Researcher: This site on a bacterial BolA-like protein mixes hydrocarbon side chains with amides, a carboxylate and exposed backbone. How should an antibody Fv cover such a surface, when burying a polar group costs it its bonds to water?

The target sequence is: MQASDIKQLIEAGLINCTAFVEGEDGVHFTATVITPEFAGKNRIQKQQMVYATLGNLIHDGTIHALSLRTLTPEEWQN

The starting Fv is: VH: QVQLVQSGAEVKKPGASVKVSCKASGYTSTNLLMNWMRQAPGQGLEWMGWINLLVGVTKYADKFQGRVTFTLDTSISTAYMELSRLRSDDTAVYYCARTLSNSGAFGYWGQGTLVTVSS VL: DVVMTQSPLSLPVTLGQPASISCRSSQSLVNIKGETDLHWYLQKPGQSPQLLIYKLSERASGVPDRFSGSGSGTDFTLKISRVEAEDVGVYYCMQMQQYPYTFGQGTKLEIK

In silico complex, binder last:
């Protein structure tokens, strides 16, 4: 599993989403996910929204770990 | 060149289910969403939801939640839309469409499948 | 749900004359990146819809430059500078800012 595949799945499943994904070992990934769909959501809800884009890939062990930073576009501007 | 070819017209009775297929051919894009829309005779378009063709994750419009199921058979490049507990107001042309990666808009549409629900 | 309202619903036009179609959304379609998630489709008689304009003003591949889109966050206009016979059909605006994606009611363009 490549970081680019994870990026494409996340961006396809969330409205107006930009995702920056890193994971050189192909099983441990870090992602920064930016979407307006996160507005009004708490940290757990945002994490669950990202996991939902990936189907069974975390559950079946294809992705060992996915560390998330979940931001609205407003928060992304830092 | 990308083509989306849908299954043929169907006539159903109220309470039945219908399953419409959408086969992609000439397709060079992967990991894009397959969207489903419908259009009642003489009326406008209504979005029903999408399925992710790589992982099978679905999103349903709330109106259809609980009655519609999207599935796929990757071995034959075919997506399916099944609508259950049909009513006469489900009579419509059903379309599949692919989202373009660079615009997000629906760039490729199937030819449509007429589903008629009558007693 | 975001309500998309088109006017007029029926638009008879003389060949070679300009045409203008209005679309209004019940809330802003501008995302944080400043893009407007408003698209236009044309459904010619007996055909599936085809993409005409995306992201407010961008013409899809193969669409003539006599078609243009413009607007603000809630008020949008599709213009055809000179109507041709091949432009006959039903025009739909659509928002993709939030689920469910919603379409306007359609504007039927006819040659009179």
């Amino acid at each position: 599993m490549q970081a680019s595949d994870i990026k494409q799945l996340i961006e396809a499943g969330l409205i107006n989403c930009t995702a920056f994904v890193e994971g050189e070992d192909g099983v441990h990934f870090t992602a920064t996910v930016i979407t307006p769909e996160f507005a009004g959501k708490n940290r757990i809800q945002k994490q669950q929204m990202v996991y939902a884009t990936l189907g069974n890939l975390i559950h079946d062990g294809t992705i060992h770990a996915l560390s998330l930073r979940t931001l609205t576009p407003e928060e992304w501007q830092n | 060149q990308v083509q989306l070819v849908q299954s043929g017209a169907e006539v159903k009775k109220p309470g039945a289910s219908v399953k419409v297929s959408c086969k992609a051919s000439g397709y060079t894009s992967t990991n894009l969403l397959m969207n489903w829309m419908r259009q009642a005779p003489g009326q406008g378009l209504e979005w029903m939801g999408w399925i992710n063709l790589l992982v099978g994750v679905t999103k349903y419009a709330d109106k259809f939640q609980g009655r519609v199921t999207f599935t796929l058979d990757t071995s034959i490049s075919t997506a399916y839309m099944e609508l259950s507990r049909l009513r006469s107001d489900d009579t419509a042309v059903y379309y599949c469409a692919r989202t373009l990666s660079n615009s997000g808009a629906f760039g490729y549409w199937g030819q449509g499948t007429l589903v008629t629900v009558s007693s | 749900d975001v309500v998309m309202t088109q006017s007029p619903l029926s638009l008879p036009v003389t060949l070679g004359q300009p045409a203008s179609i209005s679309c209004r959304s019940s809330q802003s379609l501008v995302n944080i990146k400043g893009e407007t998630d408003l698209h236009w489709y044309l459904q010619k008689p007996g055909q599936s819809p085809q993409l005409l304009i995306y992201k407010l003003s961008e013409r899809a591949s193969g669409v003539p430059d006599r078609f243009s889109g413009s607007g603000s966050g809630t008020d949008f206009t599709l213009k055809i500078s000179r109507v041709e016979a091949e432009d006959v059909g039903v025009y739909y605006c659509m928002q993709m800012q939030q689920y469910p994606y919603t379409f306007g009611q359609g504007t039927k363009l006819e040659i009179k």

Modeller: We can compare each edit with the running best. The structures and outcomes are all model predictions, and experiments might show something different. HC and LC mark the binder's heavy and light chains, numbered sequentially along each chain rather than by an antibody scheme.

Researcher: The first round is HC L33Y. Would you expect it to bind less well than the starting design?

Modeller: Yes, weaker binding is expected. HC Leu33, in CDR-H1, rests against target Ala12, whose small methyl side chain lets a partner come close to the helix. The tyrosine variant has no reliable pose, so it is only an inference that the ring is too bulky here. Leucine stays.

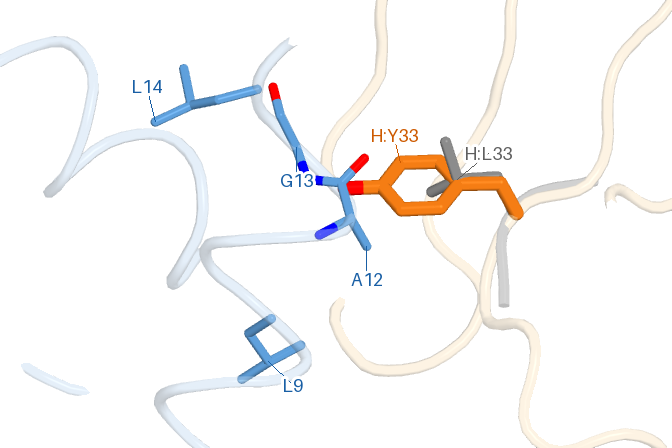
HC L33Y is laid onto the earlier design's pose near target Leu9, Ala12, Gly13 and Leu14, with the old side chain gray, the new one orange and the target's residues blue. Each close-up shows one of several predicted models, with close polar atoms joined by dashes; some don't hold up in repeat predictions, and the text doesn't count them.

Researcher: Give a verdict on LC M96G: tighter, looser or the same?

Modeller: Tighter, by prediction. LC Met96, in CDR-L3, only grazes target Ile15 and Asn16, and glycine keeps a faint contact with Ile15. The contacts do not explain the gain, though removing a long side chain may let the loop settle more comfortably. The edit joins the running best.

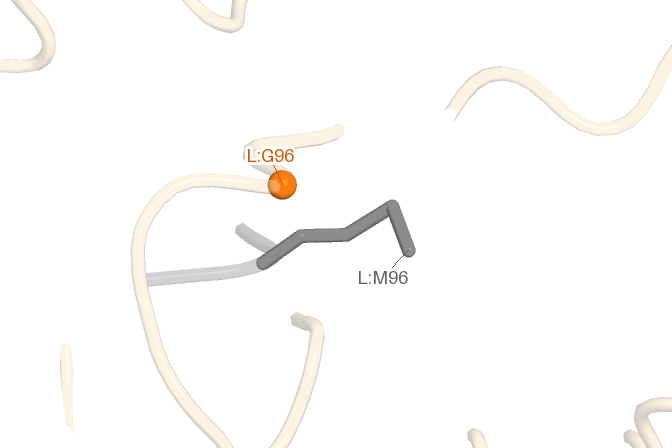
LC M96G is shown with no target residue close enough to be drawn.

Researcher: Does HC V55E make a better or a worse binder?

Modeller: A far worse one is predicted. HC Val55, in CDR-H2, makes a hydrophobic contact with target Leu9, and the glutamate variant cannot be placed with confidence. A carboxylate probably pays heavily for shedding water beside a leucine that offers nothing in return. Valine remains.

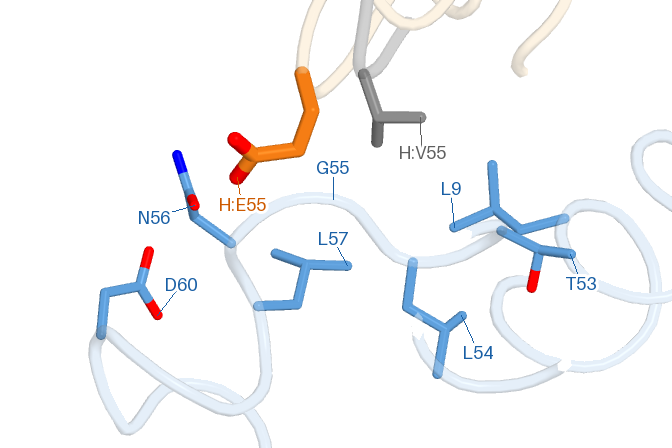
HC V55E is shown with target residues including Leu9, Thr53, Leu57 and Asp60.

Researcher: Evaluate the effect of LC N31L on affinity.

Modeller: Predicted affinity falls sharply. LC Asn31, in CDR-L1, lies against target Asn16, while leucine leaves the pose uncertain. The two side chains are similar in size, which suggests that polarity or the amide's flat shape matters next to the target's own amide. Asparagine is kept.

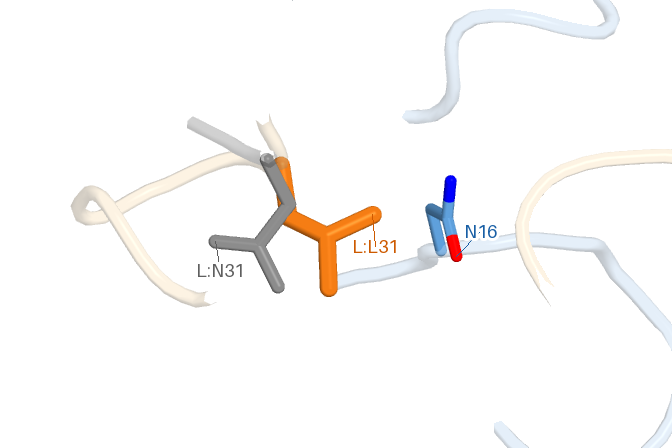
LC N31L is shown beside target Asn16.

Researcher: Would you anticipate weaker binding from HC V57T than from the running best?

Modeller: Yes, weaker binding is anticipated. HC Val57, in CDR-H2, sits against target Ala52, whereas threonine only skims target Ala52, Thr53 and Gly55. The edit exchanges a methyl for a hydroxyl with little change in shape, so the likely cost is lost nonpolar packing. It is dropped.

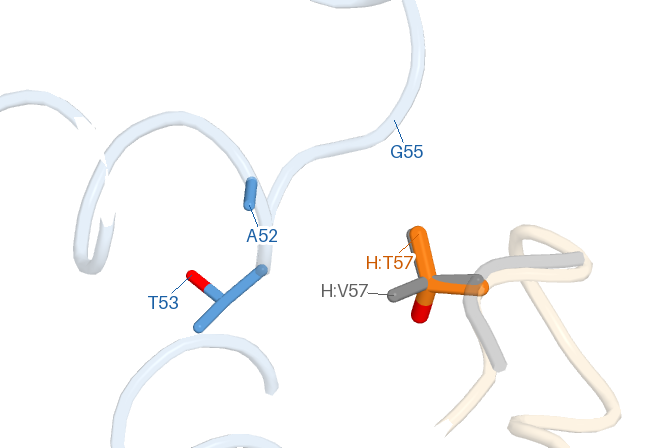
HC V57T is shown with target Ala52, Thr53 and Gly55.

Researcher: Is binding tighter, looser or the same with HC V55A?

Modeller: Much looser, as modelled. Valine's contact with target Leu9 gives way to a complex with no dependable pose. Alanine adds no charge, yet it fares badly just as glutamate does. The shared cause may be loss of the branched hydrocarbon that reaches the target, and valine stays.

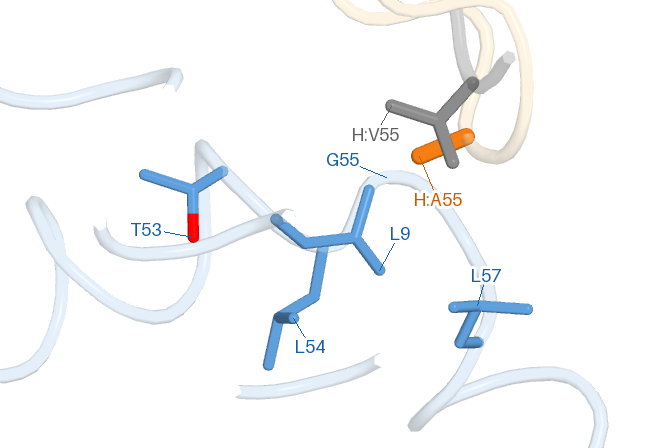
HC V55A is shown with target Leu9, Thr53, Leu54, Gly55 and Leu57.

Researcher: Is the binder better or worse with LC Y99E?

Modeller: Far worse, in the prediction. LC Tyr99, in CDR-L3, leans on target Ile15 and Glu37. The variant's placement is unresolved, but glutamate would plausibly remove the ring's cover from the isoleucine and bring like charges together. Tyrosine is retained.

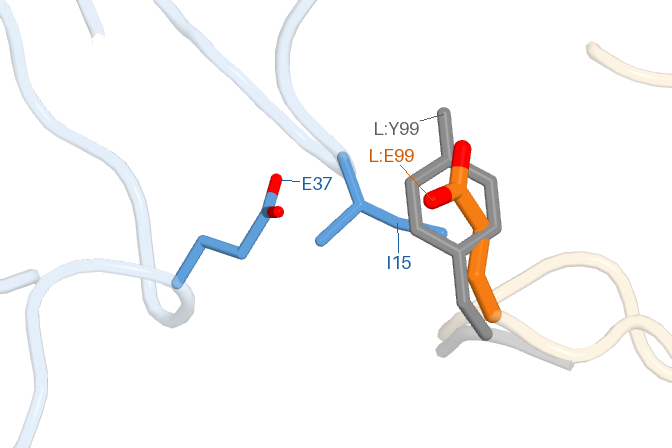
LC Y99E is laid onto the earlier design's pose beside target Ile15 and Glu37.

Researcher: What does LC Y101L do to affinity?

Modeller: Computed affinity increases. LC Tyr101, also in CDR-L3, presses against target Ile15, while leucine makes only light contact with it. Reduced contact does not itself explain the gain; perhaps a smaller hydrophobic side chain fits more easily among its neighbours. This edit is carried forward with LC M96G.

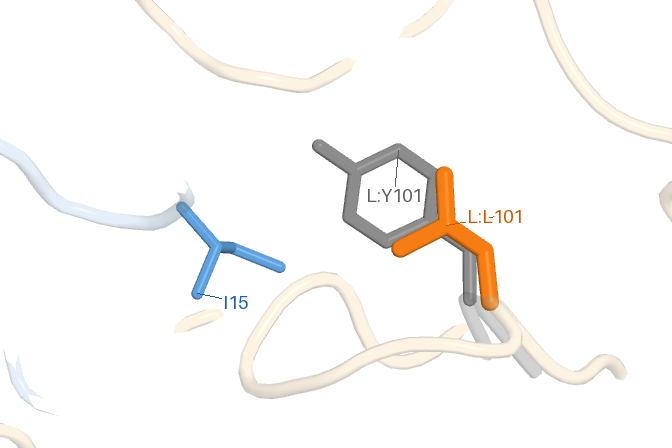
LC Y101L is shown beside target Ile15.

Researcher: Should we expect HC K59N to bind less well than the running best?

Modeller: Yes, the expected binding is weaker. HC Lys59, in CDR-H2, just reaches target Glu37, and asparagine makes no lasting contact with the target. Opposite charges attract even without close packing, which may be why the longer, positive side chain helps. Lysine stays.

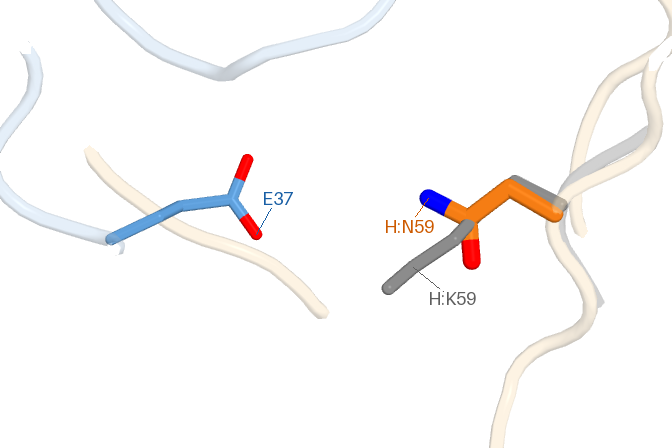
HC K59N is shown with target Glu37.

Researcher: What is the verdict on HC G104Y: tighter, looser or unchanged?

Modeller: Tighter binding is predicted. HC Gly104, in CDR-H3, has no persistent target contact, whereas tyrosine settles against target Ile15. The ring probably covers hydrophobic surface that glycine cannot reach. This variant becomes the running best.

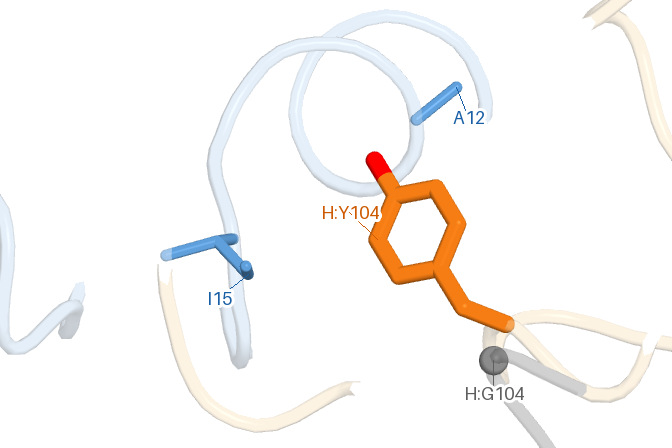
HC G104Y is shown with target Ala12 and Ile15.

Researcher: This round is LC E58N. Does it give a better or a worse binder?

Modeller: Neither; predicted binding stays comparable. Neither LC Glu58, in CDR-L2, nor its replacement engages the target consistently, so the charge there seems to matter little. The running best keeps glutamate.

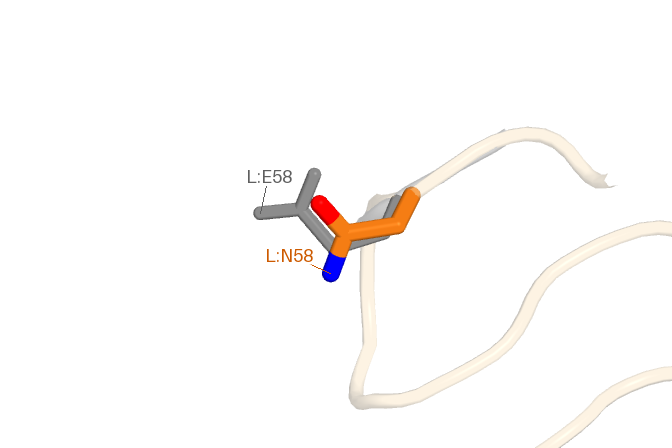
LC E58N is shown with no target residue near enough to appear.

Researcher: How does HC W50M affect affinity?

Modeller: Modelled affinity drops greatly. HC Trp50, in CDR-H2, lies on target Gly13, while methionine merely brushes target Ala12. Glycine leaves the backbone accessible, and a broad, flat ring probably covers it better than a flexible chain can.

Other contacts shift too. HC Leu32 loses its packing against target Ala12, and target Asn16 loses hydrogen bonds with LC Asp37 and the backbone of LC Gln97. New hydrogen bonds join HC Tyr104 to the backbone of target Ala12, and the backbone of LC Ile32 to target Asn16, but they apparently do not compensate. Tryptophan stays.

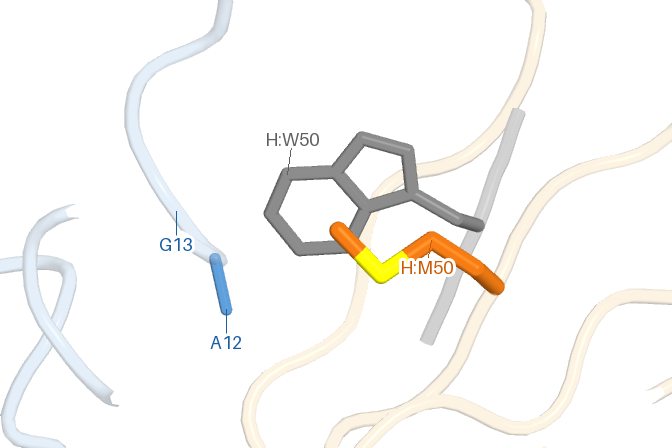
HC W50M is shown with target Ala12 and Gly13.

Researcher: Would you anticipate that LC Q97V binds less well than the running best?

Modeller: No, better binding is anticipated. LC Gln97, in CDR-L3, hydrogen-bonds to target Asn16 through both backbone and side chain, while valine has only glancing contact with target Ile15 and Asn16. LC Asp37 also loses its hydrogen bond to that asparagine.

In exchange, LC Ile32 packs against target Asn16 and bonds to it through its own backbone, and HC Val55 gains contact with target Leu57. The benefit may come from this wider resettling of the interface. The edit is carried forward.

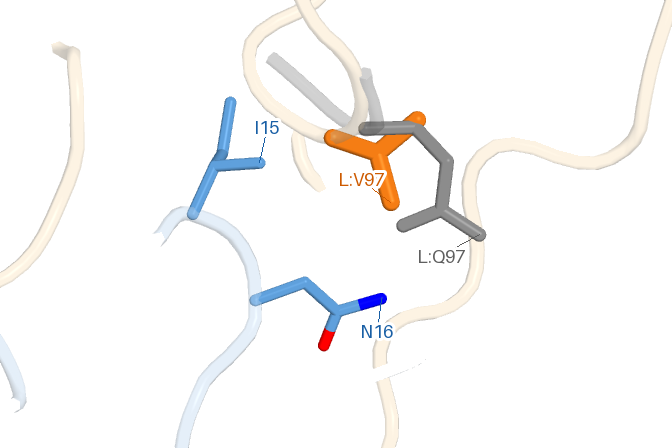
LC Q97V is shown with target Ile15 and Asn16.

Researcher: Tighter, looser or the same for HC V57L?

Modeller: Looser, by prediction. In the present running best, HC Val57 lightly touches target Ala52, Thr53, Leu54 and Gly55. Leucine sits more firmly on target Ala52, and the backbone of HC Thr30 gains a hydrogen bond to target Gln8. However, HC Val55 trades its packing against target Leu57 for target Gly55. The larger side chain may improve its own contact at a neighbour's expense, and valine is kept.

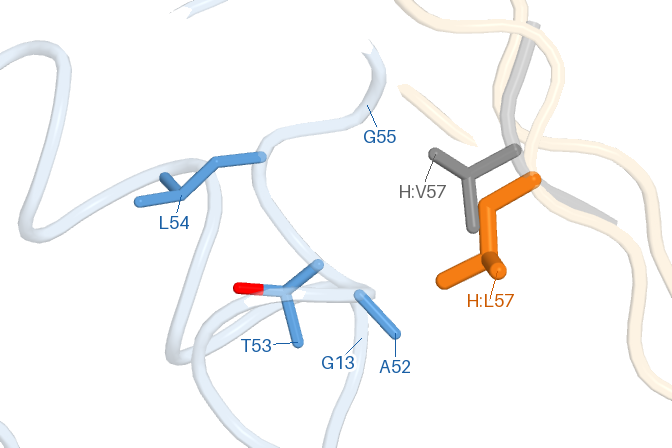
HC V57L is shown with target Gly13, Ala52, Thr53, Leu54 and Gly55.

Researcher: Does HC Y104S turn this into a better or a worse binder?

Modeller: A worse one, as computed. HC Tyr104 covers target Ile15, and serine holds no stable contact with the target. Glycine and serine both trail tyrosine here, suggesting that reach and nonpolar surface count for more than simply having a hydroxyl. Tyrosine remains.

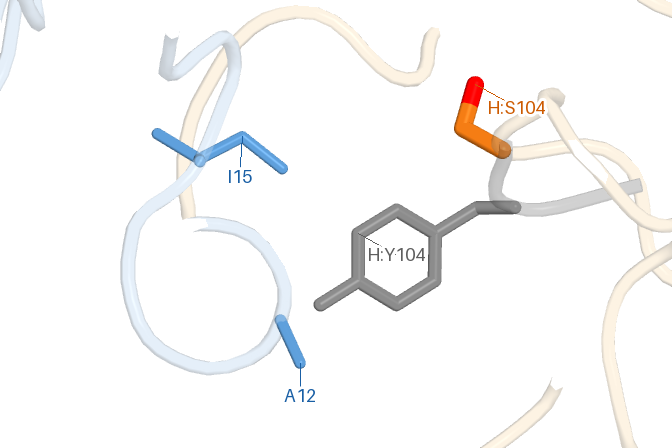
HC Y104S is shown with target Ala12 and Ile15.

Researcher: Which design is best overall?

Modeller: The one carrying HC G104Y with LC M96G, Q97V and Y101L. It is predicted to bind far better than the start, and its interface is modelled with confidence.

Its sequence is: VH: QVQLVQSGAEVKKPGASVKVSCKASGYTSTNLLMNWMRQAPGQGLEWMGWINLLVGVTKYADKFQGRVTFTLDTSISTAYMELSRLRSDDTAVYYCARTLSNSYAFGYWGQGTLVTVSS VL: DVVMTQSPLSLPVTLGQPASISCRSSQSLVNIKGETDLHWYLQKPGQSPQLLIYKLSERASGVPDRFSGSGSGTDFTLKISRVEAEDVGVYYCMQGVQYPLTFGQGTKLEIK

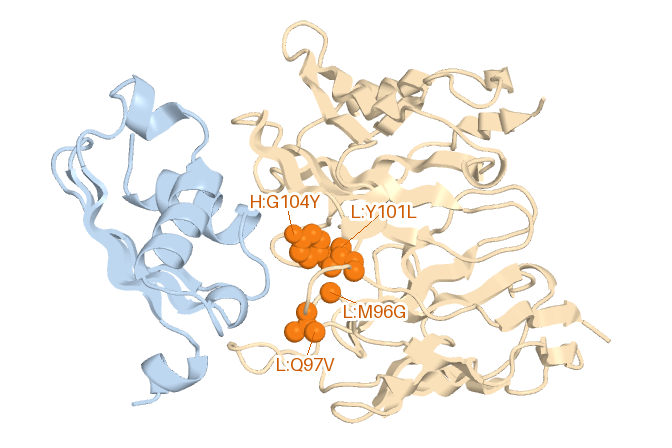
The whole final complex is shown with the target pale blue, the binder pale orange and the side chains that differ from the start as orange spheres.

Researcher: What does this target want from a binder?

Modeller: The predictions favor well-fitted hydrophobic side chains along the target's helices. HC Leu32 meets target Gln8, Leu9 and Ala12; HC Leu33 meets target Ala12; and HC Leu54 and Val55 share target Leu9, with the valine also reaching target Leu57. Aromatic rings are favored at HC Trp50, over target Gly13, and at HC Tyr104 and LC Tyr99, around target Ile15.

LC Ile32 spans target Asn16, Cys17, Thr18, Ile34 and Pro73, and its backbone gives that asparagine a hydrogen-bond partner. The predictions also favor keeping polar LC Asn31 and positive HC Lys59. In CDR-L3 they prefer the smaller LC Gly96, Val97 and Leu101, although each touches the target only lightly.

They argue against trading those three rings for smaller or charged side chains, shrinking or charging HC Val55, putting a bulky ring in place of HC Leu33, or making HC Val57 larger or more polar.